Reading a helical interface swap by swap: a 66-residue minibinder on a four-helix bundle protein

The surface in question is a broad, mostly greasy face running along the helices of a four helix bundle protein from Candidatus Amesbacteria (the sequence may be one domain of it). Leucines, isoleucines and phenylalanines make up much of it, threonines and small residues line one stretch, and lysines and glutamates sit among them. The structures and the verdicts on binding below are all computed; nothing has been tested in the lab.

Target sequence: MNKKVFTNQLLRSTTSIGANFEEATESQTGKDVIYKLSVVKKEAKENLYWLDLISEAFPVLKVNCATLLQENVELIRIFASIISKKKANLNY

Starting binder: ESEIILLLLAGLRAVIRIIRRGRRNRESFDEKIDMLEYVREAFRDGGDDEAAEMLQRLIEIVRRLR

Structure prediction before any mutation:
């Protein structure tokens, strides 16, 4: 794959994160919120892959890729916790 | 090429931080949106209209989260 594909995929995935998060904030049901946040988490995991490839393609940007990768890792952790708590609340 | 990707990474980082923390630093937010707009125009000027359209969609989403 060429460098342009890696950066475009990162952009597509991050745009999906933004769209699904925004839709989750407007959702009317707990199940829909959980679904949208699960998509956010999935796309954040995908970003880890694209950032590794971009880091290899642009070695000068390695630190910047690592910084963004860490932000995605923290997003995954936080949203996994939020999803678990919301699932527990729906079962009553 | 790498300079534009650097600004893209900085802008995307800001987007992720807004979503992760649920807060906005008004000065930093505006600077990162400006960076994304600059990158969008750079992609348009370079003929990558698909990347420019994706950035436009992202900018619109982020502005609604403000």
């Amino acid at each position: 794959m060429n460098k342009k594909v890696f950066t475009n995929q990162l952009l597509r995935s991050t745009t999906s994160i933004g769209a699904n998060f925004e839709e989750a904030t407007e959702s009317q049901t707990g199940k829909d919120v959980i679904y949208k946040l699960s998509v956010v988490k999935k796309e954040a995991k995908e970003n880890l892959y694209w950032l590794d490839l971009i880091s290899e393609a642009f070695p000068v940007l390695k630190v910047n890729c690592a910084t963004l990768l860490q932000e995605n890792v923290e997003l995954i952790r936080i949203f996994a916790s939020i999803i678990s708590k919301k699932k527990a609340n729906l079962n009553y | 090429e790498s300079e534009i990707i650097l600004l893209l990474l900085a802008g995307l980082r800001a987007v992720i931080r807004i979503i992760r923390r649920g807060r906005r630093n008004r000065e930093s937010f505006d600077e990162k949106i400006d960076m994304l707009e600059y990158v969008r125009e750079a992609f348009r000027d370079g003929g990558d209209d698909e990347a420019a359209e994706m950035l436009q969609r992202l900018i619109e989403i982020v502005r609604r989260l403000r």

The binder covers this face mainly with its helices 1 and 3. From helix 1, Ile5, Leu6 and Leu9 lie against the target's Leu61, while Arg13, Arg17 and Arg20 pair with the target's Glu71. From helix 3, Met54, Leu55, Leu58, Ile61 and Leu65 run along the target from Asn8 to Glu22. In the loop before helix 3, Asp48 forms a salt bridge with target Lys4. This design is the first reference, and each variant is compared with the reference of the moment.

The first variant is p.Leu58Arg/p.Leu65Ala, and it is expected to be a much weaker binder. Both positions are in helix 3. In the reference, Leu58 packs against target Thr14 and Thr15, and Leu65 against target Phe21 and Glu22. The model finds no reliable placement for either new side chain. A charged group and a very small one may both be poor replacements for greasy bulk here, but the pair can't be split into separate effects. The reference stays.

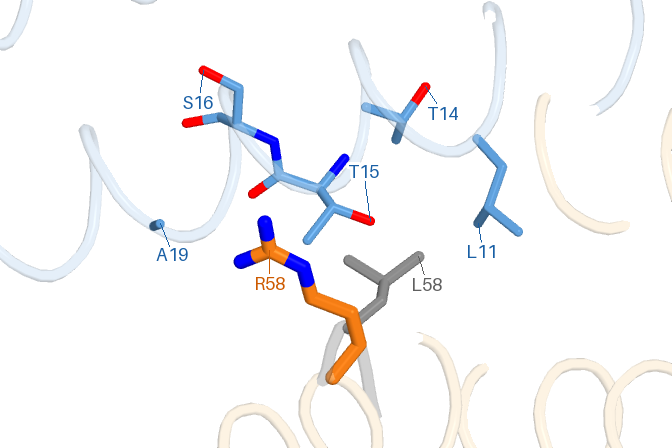
Close-up of binder p.Leu58Arg laid onto the earlier design's pose, with the old side chain gray, the new one orange and target Leu11, Thr14, Thr15, Ser16 and Ala19 blue. Dashes in these pictures mark polar contacts in a single prediction; the text counts only contacts that most of the models share.

Next comes p.Leu58Ile, a single swap at one of the same positions, and it too is strongly disfavored by the calculation. Leucine's contacts with target Thr14 and Thr15 give way to an isoleucine that the model can't place with confidence. Isoleucine is just as greasy and the same size, so the likely problem is shape: it branches closer to the backbone. The reference is unchanged.

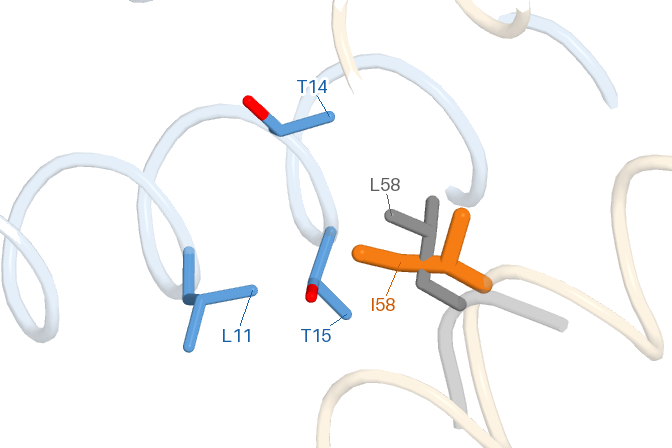
Close-up of binder p.Leu58Ile with target Leu11, Thr14 and Thr15.

One turn further along helix 3 is p.Ile61Leu, which is expected to reduce affinity. The new leucine keeps the contacts with target Gly18 and Ala19 and adds one with target Glu22. Meanwhile the binder's Leu65 loses its own contact with Glu22. Perhaps the differently shaped side chain intrudes on its neighbor's space, so the extra contact brings no net gain. The reference holds.

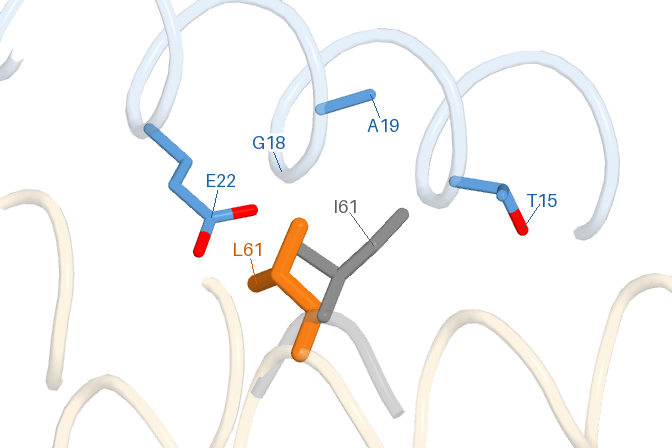
Close-up of binder p.Ile61Leu with target Thr15, Gly18, Ala19 and Glu22.

With p.Ala51Pro, the calculation sees essentially no difference. Ala51 sits near the start of helix 3 and only grazes target Asn8 and Leu11, and the proline does the same. Proline often disrupts the middle of a helix but is better tolerated near the beginning, which may be why nothing shifts. It isn't carried forward.

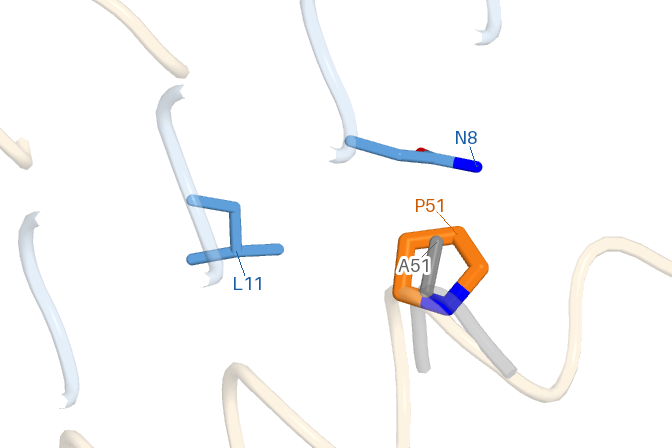
Close-up of binder p.Ala51Pro with target Asn8 and Leu11.

The swap p.Val15Phe, in helix 1, is expected to give a much stronger binder. Val15 has only a slight contact with target Thr14, whereas Phe15 packs against both Thr14 and Gly18. Nearby, the binder's Leu8 picks up target Thr7 and Leu11, and Leu9 picks up target Cys65. A plausible reading is that the large aromatic ring fills space the valine left open beside small target residues. This variant becomes the new reference, so Phe15 is present in everything that follows.

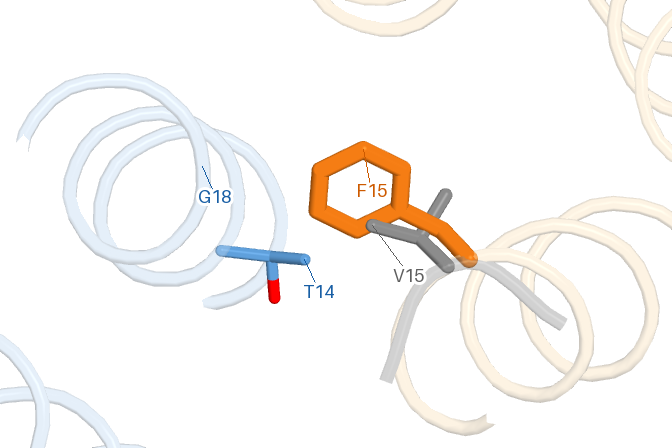
Close-up of binder p.Val15Phe with target Thr14 and Gly18.

A paired variant, p.Ser2Asn/p.Met54Leu, is disfavored by the calculation. Residue 2, in the loop ahead of helix 1, brushes target Phe58, Val60 and Leu61 before and after. Residue 54, in helix 3, packs on target Leu11 and Arg12 either way. What disappears is elsewhere: Leu8's contacts with target Thr7 and Leu11, and Leu9's with target Cys65. The contacts at the swapped positions don't explain the result, and neither swap can be singled out. The reference remains as it was.

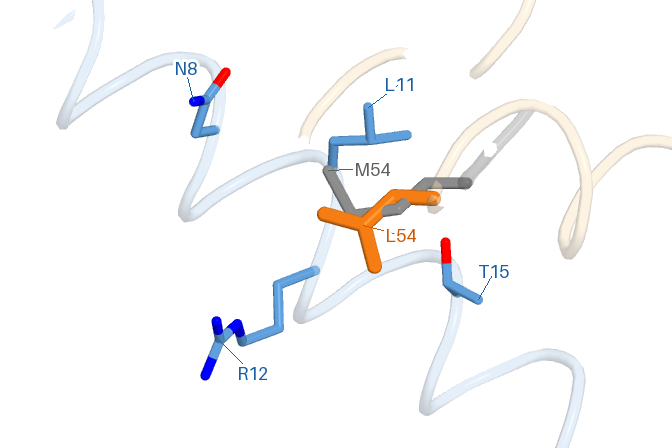
Close-up of binder p.Met54Leu with target Asn8, Leu11, Arg12 and Thr15.

In the loop before helix 3, p.Asp48Asn is expected to be a weaker binder. Asp48 makes a salt bridge with target Lys4; Asn48 still rests against that lysine and hydrogen-bonds to target Asn8, but the charge pairing is gone. Some contacts appear elsewhere, including Ser2 on target Phe58 and Leu12 on target Leu68, while Leu8 loses target Thr7 and Leu58 loses target Thr15. The simplest inference is that a neutral side chain is a poorer partner for a lysine. Asp48 stays in the reference.

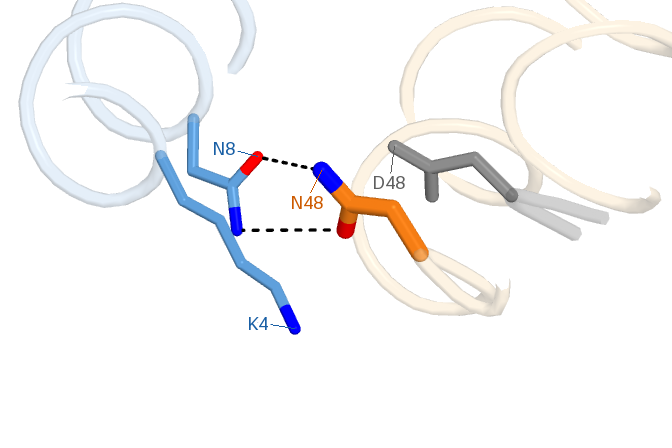
Close-up of binder p.Asp48Asn with target Lys4 and Asn8.

Near the start of helix 1, p.Ile5Asn is expected to reduce affinity severely. Ile5 packs against target Thr7, Phe58 and Leu61, and Asn5 keeps only Leu61. Three neighbors lose contacts as well: Glu1 with target Phe58, Leu8 with target Thr7 and Leu9 with target Cys65. A polar side chain probably pays a price for sitting in such a greasy patch. The reference keeps Ile5.

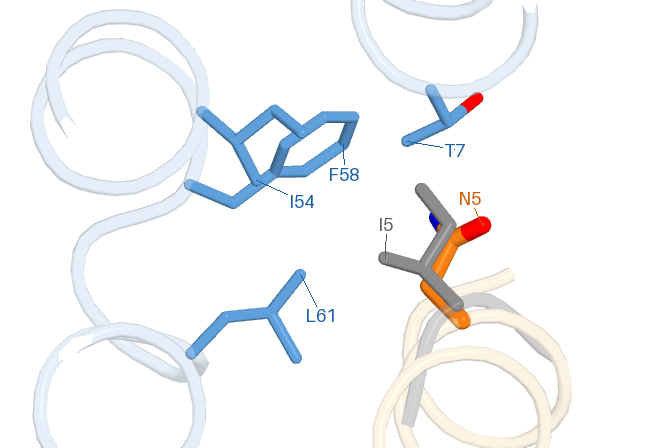
Close-up of binder p.Ile5Asn with target Thr7, Ile54, Phe58 and Leu61.

The variant p.Leu12Ser/p.Arg24Ala is expected to be a far weaker binder. Leu12, in helix 1, packs on target Leu10 and Thr14, while Arg24, in the loop after that helix, has no lasting contact with the target. Neither replacement gets a trustworthy placement. Losing leucine's greasy bulk is the likelier cause, given what each residue was doing, though the swaps were not separated. No change to the reference.

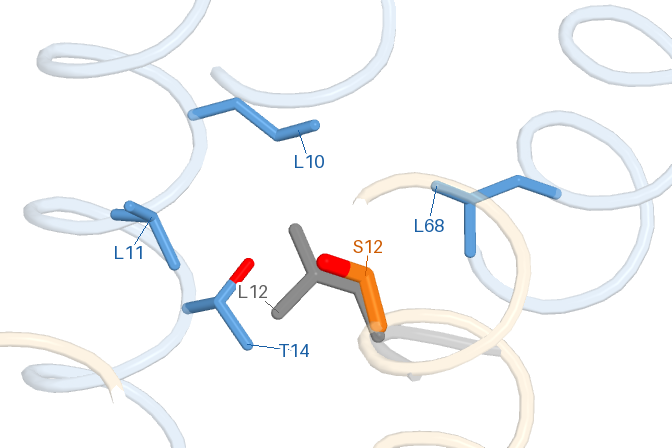
Close-up of binder p.Leu12Ser with target Leu10, Leu11, Thr14 and Leu68.

At opposite ends of helix 1, p.Ile5Leu/p.Arg20Lys is favored by the calculation, by a clear margin. Leu5 keeps target Phe58 and Leu61 but gives up Thr7. Lys20 still packs on target Glu74, Leu75 and Ile78, and now forms salt bridges with both Glu71 and Glu74, where Arg20 paired with Glu71 alone. Other contacts come and go: Leu12 gains target Leu68 and Phe43 gains target Thr7, while Glu1, Ile16 and Ile61 each lose one. The second charge pairing may help, but the two swaps arrive together and share the credit. Both carry forward into the new reference.

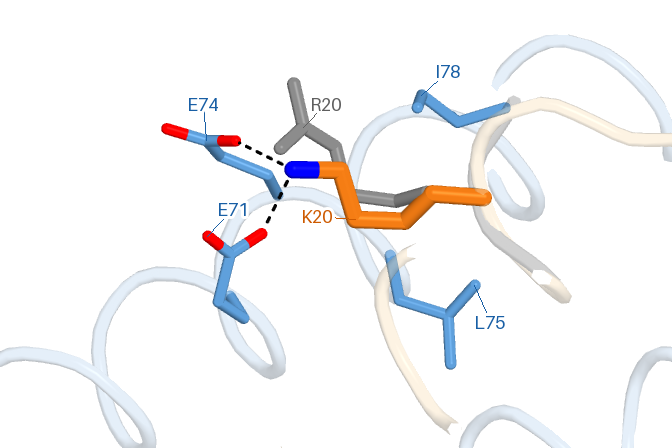
Close-up of binder p.Arg20Lys with target Glu71, Glu74, Leu75 and Ile78.

Also in helix 1, p.Leu8Ala/p.Leu9Ile is strongly disfavored by the calculation. Leu8 packs on target Thr7 and Leu11; Ala8 has no lasting contact. Leu9 touches target Leu61, Asn64 and Cys65, whereas Ile9 holds on to Asn64 and reaches Leu68 instead. Arg13's packing on target Thr67 and Glu50's salt bridge with target Lys4 are lost too. Alanine is probably too short to cover this patch, but how much of the drop belongs to residue 9 is unknown. The reference stands.

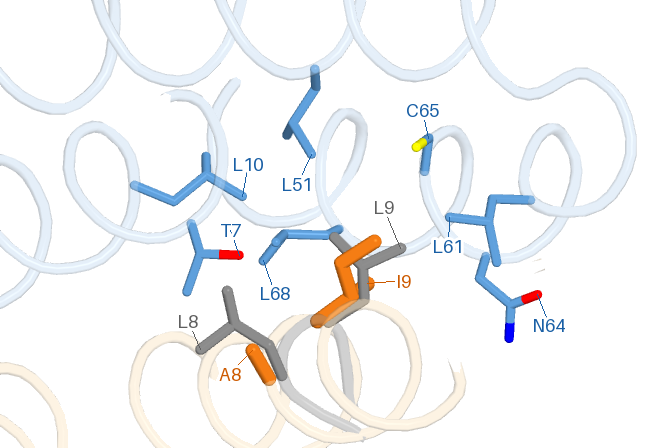
Close-up of binder p.Leu8Ala/p.Leu9Ile with target Thr7, Leu10, Leu51, Leu61, Asn64, Cys65 and Leu68.

The same alanine returns with a different partner in p.Leu8Ala/p.Met54Asp, again expected to be a much weaker binder. Met54 packs on target Leu11 and Arg12 from helix 3. Neither Ala8 nor Asp54 is placed with any confidence. Both swaps remove greasy bulk from around target Leu11, a reasonable cause, though the shares of blame can't be divided. The reference keeps both original residues.

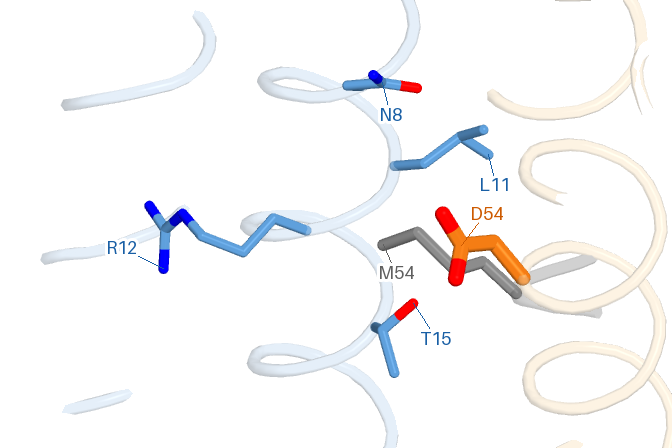
Close-up of binder p.Met54Asp with target Asn8, Leu11, Arg12 and Thr15.

At the start of helix 3, p.Glu50Gln is expected to reduce affinity. Glu50 forms a salt bridge with target Lys4, while Gln50 merely grazes target Asn8. Ile61 regains target Ala19, but Ile19 loses target Phe79 and Phe43 loses target Thr7. As at position 48, the loss of a negative charge facing a lysine is the plausible reason. Glu50 is retained.

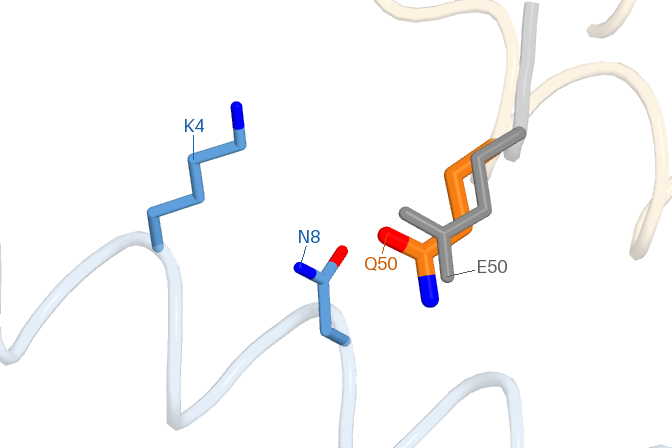
Close-up of binder p.Glu50Gln with target Lys4 and Asn8.

Asparagine 48 is back in p.Asp48Asn/p.Arg57Met, and this variant is also expected to be a weaker binder. Asn48 rests on target Lys4 and hydrogen-bonds to target Asn8, without the salt bridge. Met57, in helix 3, packs on target Thr15, which Arg57 hardly reaches, and Met54 gains target Asn8. Glu50, however, loses its salt bridge with Lys4. Weaker charge pairing around that lysine fits the result, while the effect of Met57 alone stays hidden. The reference doesn't move.

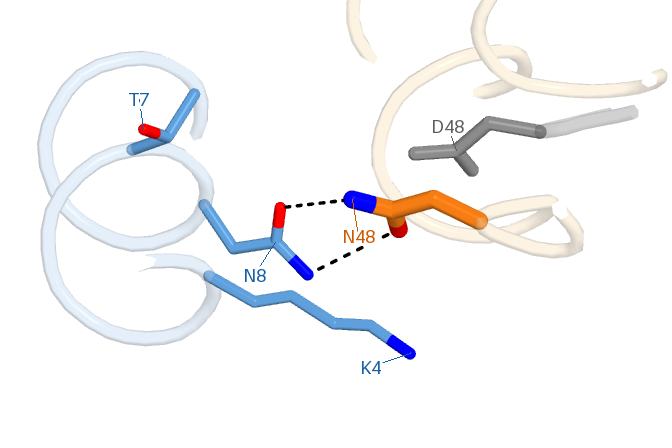
Close-up of binder p.Asp48Asn with target Lys4, Thr7 and Asn8.

Over in helix 2, p.Lys32Ala leaves the prediction about where it was. Neither side chain has a lasting contact with the target, which fits the flat result. A few contacts still shift: Arg57 gains target Thr15, while Leu8 and Phe43 lose target Thr7 and Ile19 loses target Phe79. The reference keeps Lys32.

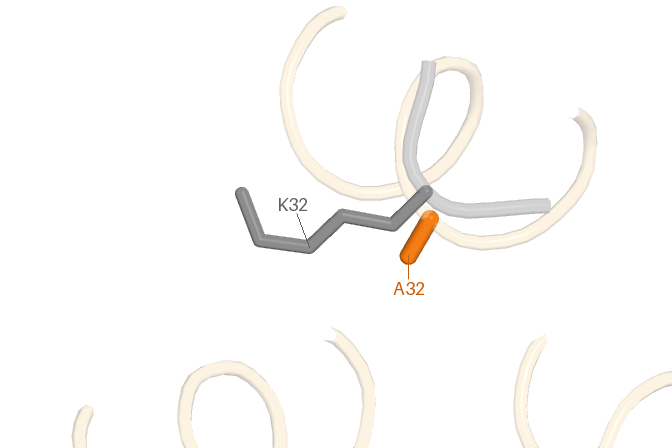
Close-up of binder p.Lys32Ala, with no target residue close enough to be drawn.

Back in helix 1, p.Leu6Ser is disfavored by the calculation. Leu6 packs on target Leu61 and Asn64, while Ser6 makes a hydrogen bond to Asn64 and loses the packing. Leu5 gains target Thr7, and the three contacts that vanish with Ala32 vanish here as well. Since losing those made little difference there, the missing greasy contact at residue 6 is the likelier reason. Leu6 remains.

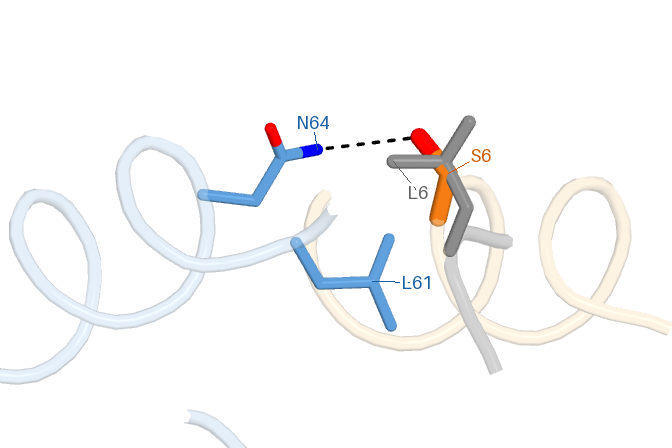
Close-up of binder p.Leu6Ser with target Leu61 and Asn64.

The overall best is therefore the starting design with p.Ile5Leu/p.Val15Phe/p.Arg20Lys, and it is expected to be a much stronger binder than the start.

Final binder: ESEILLLLLAGLRAFIRIIKRGRRNRESFDEKIDMLEYVREAFRDGGDDEAAEMLQRLIEIVRRLR

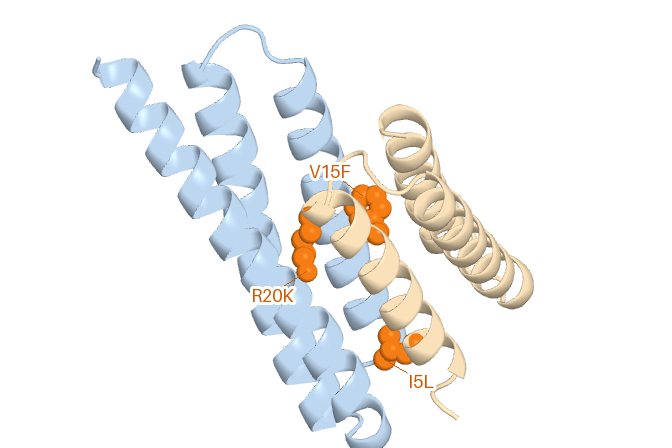
The whole final complex, with the target pale blue, the binder pale orange and the side chains that differ from the start shown as orange spheres.

So what does this target want from a binder? The predictions favor a greasy strip along helix 1. Residues 5 and 6 should be hydrophobic against target Phe58 and Leu61: asparagine at 5 and serine at 6 both look costly, while leucine at 5 is acceptable in a favorable pair. Leucines at 8 and 12 also look worth keeping, though their replacements were only modelled in pairs. Position 15 has the clearest positive lesson: a large aromatic ring suits the space beside target Thr14 and Gly18.

On helix 3, shape seems to matter as much as greasiness. Position 58 favors leucine over isoleucine, and position 61 favors isoleucine over leucine. Methionine at 54 is the safest choice, with the caveat that its alternatives came alongside other swaps.

Charge belongs at the edges. Acids at 48 and 50 suit target Lys4, and their neutral look-alikes are disfavored even when a hydrogen bond appears. A basic residue at 20 faces target Glu71 and Glu74; lysine does well there, but only alongside leucine at 5. Avoid polar or shortened side chains in the greasy strip, and don't judge a swap by its count of new contacts. Positions 32 and 51 appear to tolerate the changes modelled here, so they offer some freedom for other needs.